Shaping a nanobody against a TlpA family disulfide reductase

The starting design was a nanobody (VHH) set against a TlpA family protein disulfide reductase from Gracilimonas, touching it with all three CDR loops. All structures and outcomes here were computed by a structure prediction model, and real binding may differ.

Target: MHRAQKEAPATDFEVTLLSGETFRLSDQKGKVVLMNIWATWCPPCREETPELEELYRKYKNEGYVTLGVSIDEQGESVVRPFMEEFDVTYPMYIDTDGTVMDKYGPTMGIPTTYIIGRKGNMRYFTVGAVTKKELEPRIKELLAEES

Starting design: EVQLLESGGGLVQAGDSLRLSCAASGRTDSLGFMGWFRQAPGKEREFVAAINLKIDITYYADSVKGRFTISRDNAKNTVYLQMNSLKPEDTAIYYCAALSSTTGGRNPGDIPIDYWGQGTQVTVSS

Here is the predicted structure of the unmutated complex.
Amino acid sequence: MHRAQKEAPATDFEVTLLSGETFRLSDQKGKVVLMNIWATWCPPCREETPELEELYRKYKNEGYVTLGVSIDEQGESVVRPFMEEFDVTYPMYIDTDGTVMDKYGPTMGIPTTYIIGRKGNMRYFTVGAVTKKELEPRIKELLAEES
Amino acid sequence: EVQLLESGGGLVQAGDSLRLSCAASGRTDSLGFMGWFRQAPGKEREFVAAINLKIDITYYADSVKGRFTISRDNAKNTVYLQMNSLKPEDTAIYYCAALSSTTGGRNPGDIPIDYWGQGTQVTVSS
Repeated sequence: MHRAQKEAPATDFEVTLLSGETFRLSDQKGKVVLMNIWATWCPPCREETPELEELYRKYKNEGYVTLGVSIDEQGESVVRPFMEEFDVTYPMYIDTDGTVMDKYGPTMGIPTTYIIGRKGNMRYFTVGAVTKKELEPRIKELLAEES
Repeated sequence: EVQLLESGGGLVQAGDSLRLSCAASGRTDSLGFMGWFRQAPGKEREFVAAINLKIDITYYADSVKGRFTISRDNAKNTVYLQMNSLKPEDTAIYYCAALSSTTGGRNPGDIPIDYWGQGTQVTVSS
């Protein structure tokens, strides 16, 4: 993973999750947020999903949240079956109208992971599949910081 | 509808520094990415560095990491490539490249460039 050079404030957005709940990034200040840009047709995205779910379940009650941002053009018709297959329980948004990707810009590839610290600043990013071994030390570091 | 104009190329000696500039004009409000590619004689064009214009995240090829720095001014229409510790192997035509912001998906590993500059020559003598 790469450390963000400036630690600039992460660009805010408000979206409706697949659950129907409203998610606003600025409302997550005080928490560590992992934002994962992915798609159901992406093999490395499929490889990392069980480890993202494991981390979410482990840390969600310690001030951590995972937000999945699917770029699937087919929308929930492909994302919902995926979430059922992989037992995904973390918040999921499908960016069919570009609300998130217009603000965050294109990626160098997927999956792409951004990690936002408790103060709402961008702290880490990476392109390509990630593992629990790579992510967990970063999550724990940021959870230990003051909000 | 977007024009890219590179400047700052030239002839330098190994170990020297050089700074390239790329000014974007036209419909620049939709750009999501700007960066640099290079092409040495007899070689394919290769990625050098890029900056995400929405969130200021930077990317580098392994061959230039630690020596080159991409940045932009606050006007958002100009990006710079600071090239330090230049080597003869850095000799190439350097092209500015830009990509529009899009909604929807990107294929893994592919970055379809929408706009190219004309190029500026960088020559590093030993």

Numbering is sequential along each chain, not by an antibody scheme. The binder gathered around target Pro106 and Met108: its Phe33 touched both, Leu99 met the proline, and Phe47, Tyr59 and Ile111 met the methionine. In CDR2, Asn52 hydrogen-bonded to the backbone of target Tyr104 and Pro106, and Lys54 lay along target Lys103 to Gly105. Binder Ile55, Ile57 and Tyr59 covered target Tyr104, Tyr114, Phe125 and Val127, while Pro108 of CDR3 rested on target Ile110.

1. Changing binder Gly32 to His, Gly105 to Phe and Arg106 to Lys gave a far poorer predicted binder. Gly32 had grazed target Pro106, and binder Gly105 had grazed target Ile71 and Glu73. The variant could not be placed reliably. Bulky rings may have crowded these margins, but no single change could be blamed.

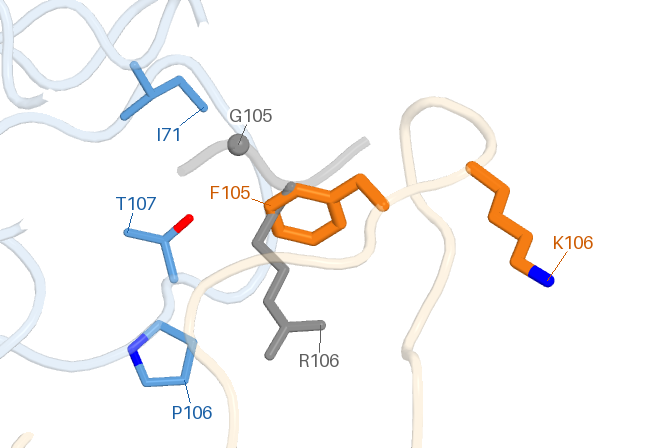
Binder Gly105 to Phe and Arg106 to Lys, overlaid on the earlier pose, with old side chains gray, new ones orange, and target Ile71, Pro106 and Thr107 blue. Throughout, dashed lines are the polar contacts of just the one model drawn; the text follows the consensus of the predictions, so the two can differ.

2. With binder Ile55 to Leu and Gly109 to Pro, predicted affinity was much lower. Ile55 had sat against target Tyr104 and Tyr114, and the glycine had brushed target Met108. No dependable structure emerged. Leucine branches differently from isoleucine and proline restricts the backbone, so either could have spoiled the fit.

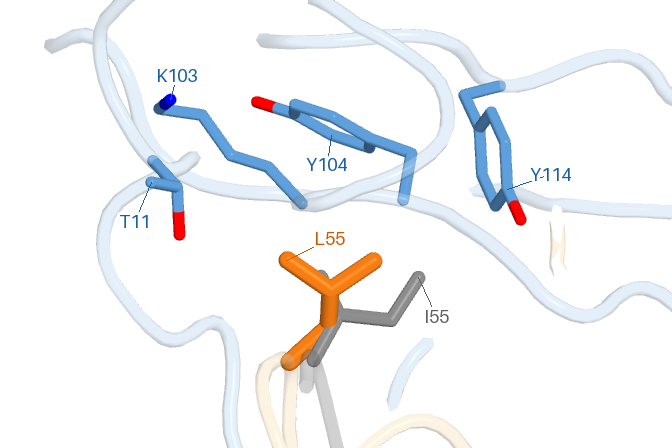
Binder Ile55 to Leu, with target Thr11, Lys103, Tyr104 and Tyr114.

3. Binder Ile55 to Arg with Gly105 to Phe was predicted to bind far worse. The new contacts were uncertain. A charge would plausibly suit target Tyr104 and Tyr114 less than the compact isoleucine had, although the phenylalanine, shared with step 1, was also suspect.

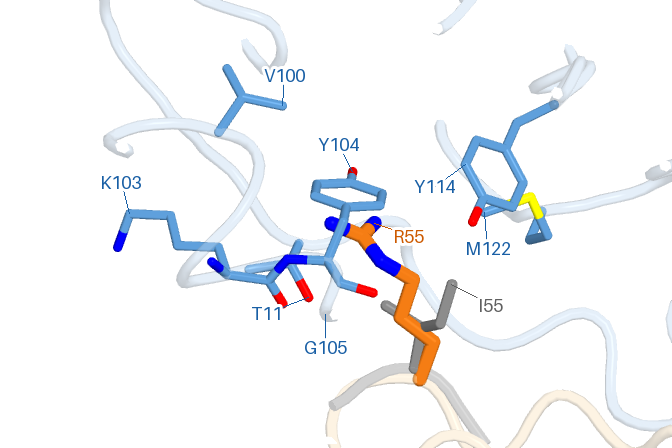
Binder Ile55 to Arg, overlaid on the earlier pose, near target Tyr104, Tyr114 and Met122.

4. Binder Lys54 to Ser and Ile55 to Val were together computed to be strongly unfavorable. Both shortened side chains that had lain against target Tyr104. Lost packing was a reasonable inference, though the variant had no trustworthy placement to confirm it.

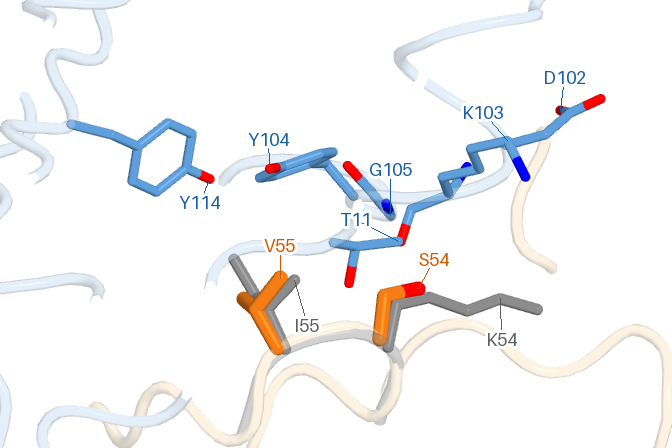
Binder Lys54 to Ser and Ile55 to Val, with target Lys103, Tyr104, Gly105 and Tyr114.

5. Changing binder Gly32 to Arg and Leu99 to Gln was predicted to weaken binding greatly. Both original residues had bordered target Pro106, whose nonpolar ring probably suited leucine better than polar neighbors. The variant's position remained unresolved, and the starting design was still the best design so far.

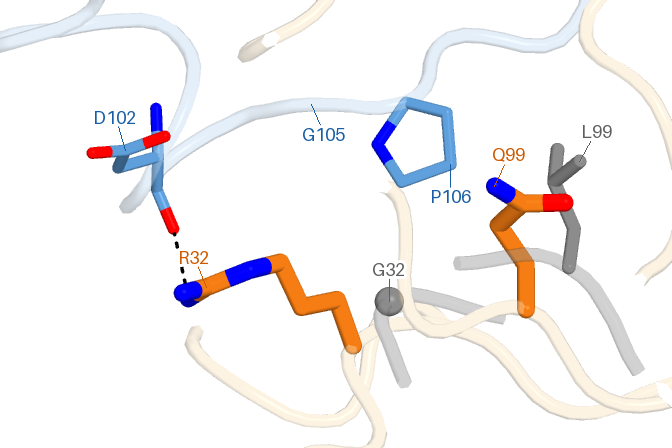
Binder Gly32 to Arg and Leu99 to Gln, with target Asp102, Gly105 and Pro106.

6. Binder Thr102 to Arg and Asn107 to Ser gave a better predicted binder, and both were carried forward. The threonine had scarcely reached target Met101 and Asp102, whereas the longer, positive arginine lay against that aspartate and formed a salt bridge. Ser107 gave up a faint touch on target Trp41. The salt bridge was the likelier cause, though it was not tested alone.

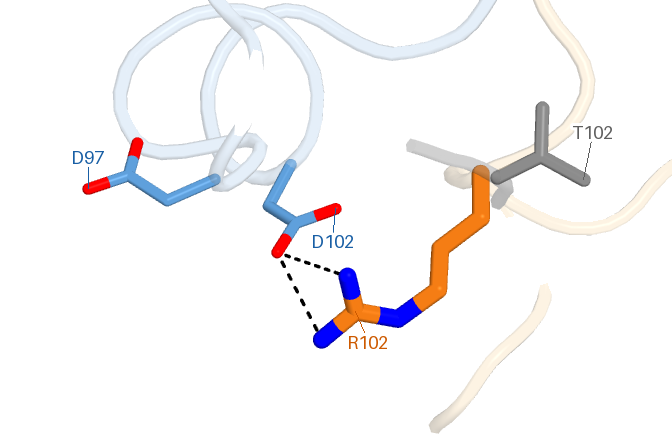
Binder Thr102 to Arg, with target Asp97 and Asp102.

7. Predicted affinity was far lower after binder Lys54 to Tyr, Tyr59 to Ile and Arg102 to Ala. Alanine could not keep the salt bridge to target Asp102, and the other changes replaced residues lying on target Lys103 to Gly105, Met108 and Phe125. With no reliable complex, their shares could not be separated.

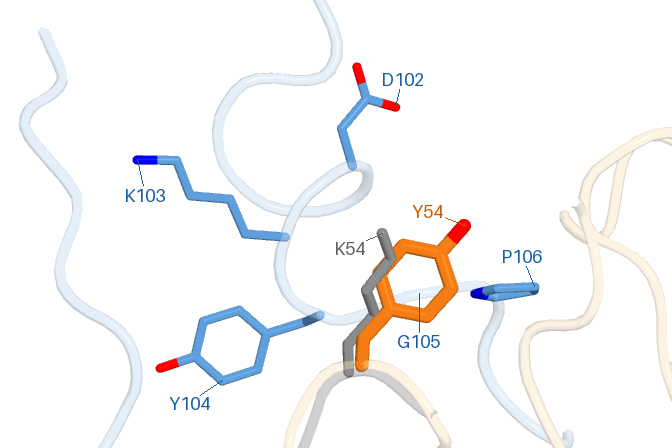
Binder Lys54 to Tyr, with target Asp102 through Pro106.

8. Binder Phe33 to Leu, Gly104 to Arg and Gly109 to Asp were computed to be favorable, and all joined the best design so far. Leu33 kept the nonpolar contact with target Met108, and Asp109 had no lasting partner. Where Gly104 had only skimmed target Pro106 and Thr107, arginine reached target Met101. That added contact may have helped, but the gain belonged to the set.

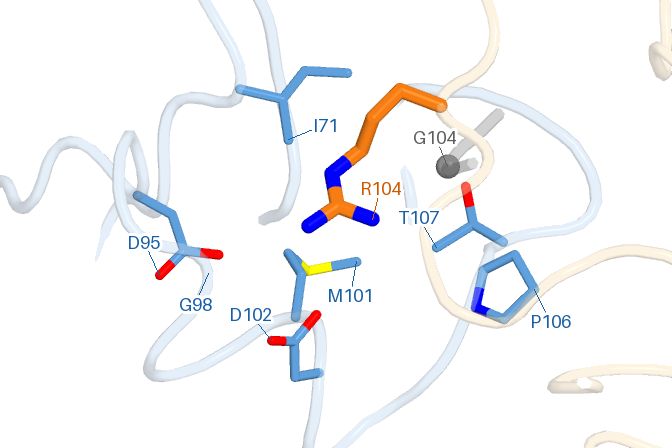
Binder Gly104 to Arg, with target Ile71, Asp95, Met101 and Pro106.

9. A variant with binder Ser100 to Ile, Ser101 to Tyr and Ser107 to Leu was predicted to bind much worse. The serines had made only glancing contacts, the first two around target Pro106 and the last at target Trp41. The variant found no convincing placement, perhaps because larger, greasier side chains disturbed the shape of CDR3.

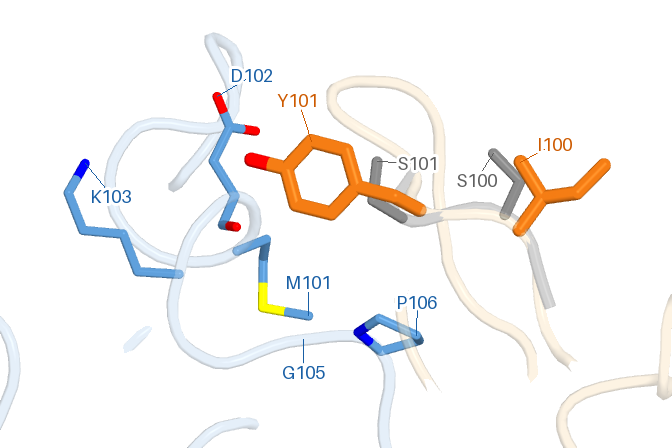
Binder Ser100 to Ile and Ser101 to Tyr, with target Met101, Asp102 and Pro106.

10. Binder Ala50 to Gly and Thr58 to Lys left predicted affinity about the same and were not kept. Removing the alanine methyl lost a contact with target Met108, while Lys58 gained a backbone hydrogen bond with target Gln5. The effects may have cancelled, or both may have been small.

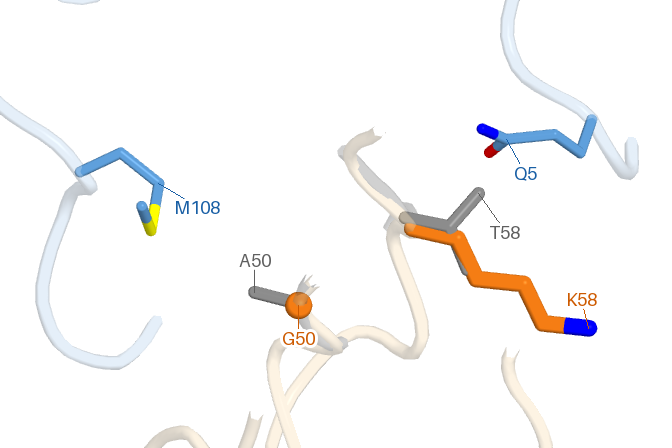
Binder Ala50 to Gly and Thr58 to Lys, with target Gln5 and Met108.

11. Changing binder Gly105 to Pro and Pro108 to Val was predicted to strengthen binding, and the pair was retained. The glycine had hovered near target Trp41 and Ile71, but proline settled against target Ile71 and Ile110. Binder Pro108 had by now been resting on target Pro44, and valine kept that contact while adding target Cys42. Both compact side chains apparently filled out this nonpolar patch.

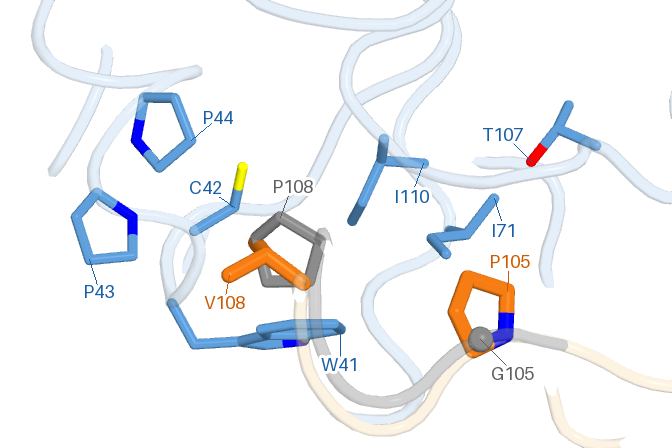
Binder Gly105 to Pro and Pro108 to Val, with target Cys42, Pro44, Ile71 and Ile110.

12. Binder Asp29 to Ser with Ser100 to Arg was computed to be roughly neutral and was set aside. Position 29 stayed clear of the target, and Arg100, like the serine, only grazed target Pro106. Elsewhere, binder Ile57 met target Met122 and binder Arg104 hydrogen-bonded to the backbone of target Ile71, without evident benefit.

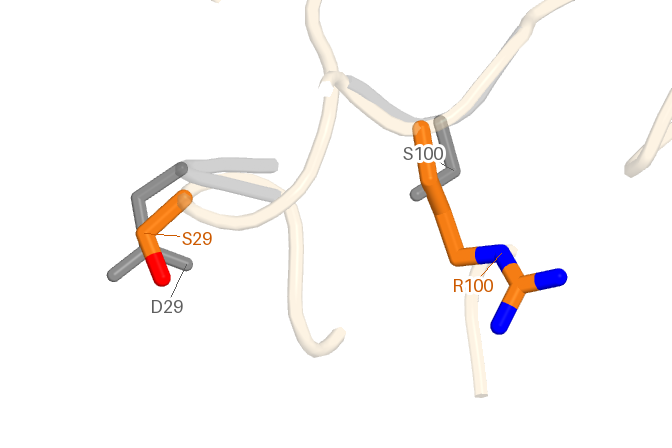
Binder Asp29 to Ser and Ser100 to Arg, with no target residue near enough to draw.

13. Binder Ser101 to Pro and Arg104 to Gly made a poorer predicted binder. In the best design so far, Arg104 lay on target Ile71 and held target Asp95 through a salt bridge and a hydrogen bond to its backbone. Glycine lost these, and binder Lys54 also slipped off target Tyr104 and Gly105. New packing of binder Pro101 on target Asp102, and binder Pro105 on target Gly109, seemingly could not compensate.

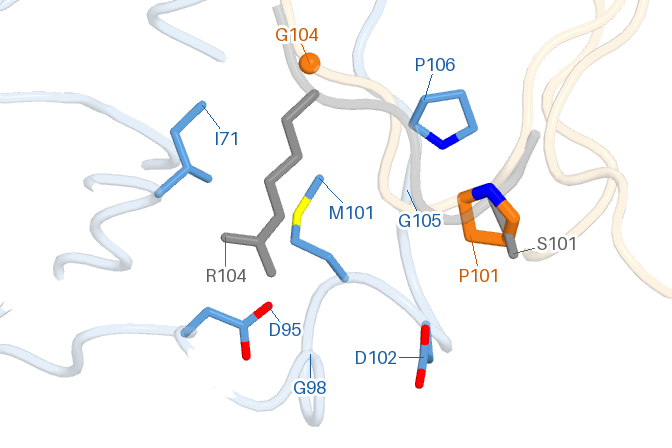
Binder Ser101 to Pro and Arg104 to Gly, with target Ile71, Asp95 and Asp102.

14. Predicted binding was essentially unchanged by binder Leu99 to Gly and Arg106 to Lys, so neither was adopted. Packing on target Pro106 faded, Lys106 only brushed target Trp41, and binder Arg104 lost its salt bridge. In possible compensation, binder Ser101 met target Asp102, and binder Arg104 and Val108 hydrogen-bonded to the backbones of target Ile71 and Ile110, respectively. Losing leucine's packing alone thus seemed unlikely to explain step 5.

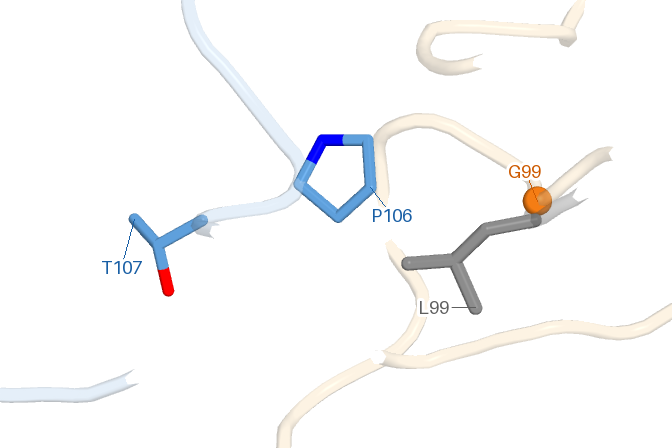
Binder Leu99 to Gly, with target Pro106 and Thr107.

15. With binder Asp29 to Ser, Ser100 to Arg and Arg106 to Lys, the design was predicted to bind about as well, and it was not kept. Lys106 formed a salt bridge with target Glu73, while binder Arg104 traded its bridge to target Asp95 for a hydrogen bond to the backbone of target Ile71. One charge pair may simply have replaced another.

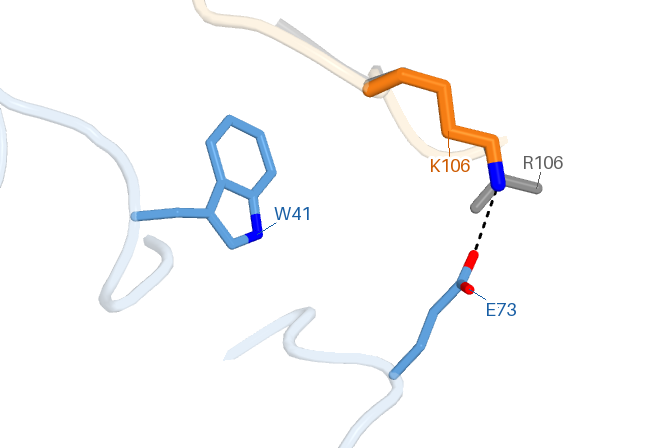
Binder Arg106 to Lys, with target Trp41 and Glu73.

16. Binder Leu99 to Arg and Pro105 to Leu made little difference to predicted affinity and were left out. Arg99 still lay on target Pro106 and added a hydrogen bond to the backbone of target Thr107. Leu105 touched target Gly109 and Ile110, but neither it nor binder Arg104 now packed against target Ile71, which may have offset the new bond.

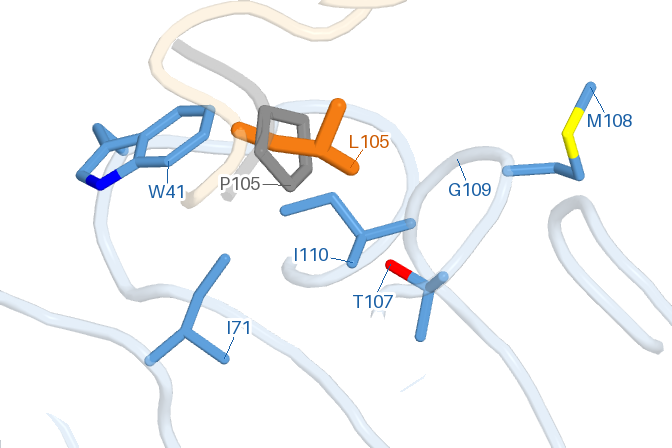
Binder Pro105 to Leu, with target Ile71, Gly109 and Ile110.

The best design overall came from step 11 and carried Phe33 to Leu, Thr102 to Arg, Gly104 to Arg, Gly105 to Pro, Asn107 to Ser, Pro108 to Val and Gly109 to Asp. It was a far better predicted binder than the start, with a confidently modelled interface.

Final design: EVQLLESGGGLVQAGDSLRLSCAASGRTDSLGLMGWFRQAPGKEREFVAAINLKIDITYYADSVKGRFTISRDNAKNTVYLQMNSLKPEDTAIYYCAALSSRTRPRSVDDIPIDYWGQGTQVTVSS

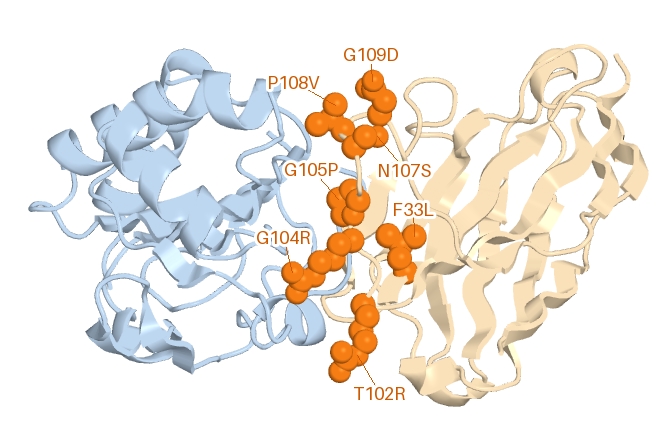
The whole final complex, with the target pale blue, the binder pale orange and side chains that differ from the start as orange spheres.

Against this target, the predictions favored nonpolar cover for target Met108 from binder Leu33, Phe47, Ala50, Tyr59 and Ile111. They also favored keeping the CDR2 contacts: Asn52 bonding to the target backbone, Lys54 lying beside it, and Ile55 and Ile57 on the target's aromatic rings. In CDR3, gains came with arginines at 102 and 104, facing target Asp102 and Asp95, and with compact nonpolar residues at 105 and 108, facing target Ile71, Ile110, Cys42 and Pro44. Binder positions 29, 99, 100 and 106 tolerated some variation.

The predictions disfavored combinations that replaced binder Lys54 or Ile55, removed either of those arginines, put bulk at 32 or phenylalanine at 105, or exchanged several CDR3 serines for large hydrophobic residues. Because changes always came in groups, each single-position preference remained an inference.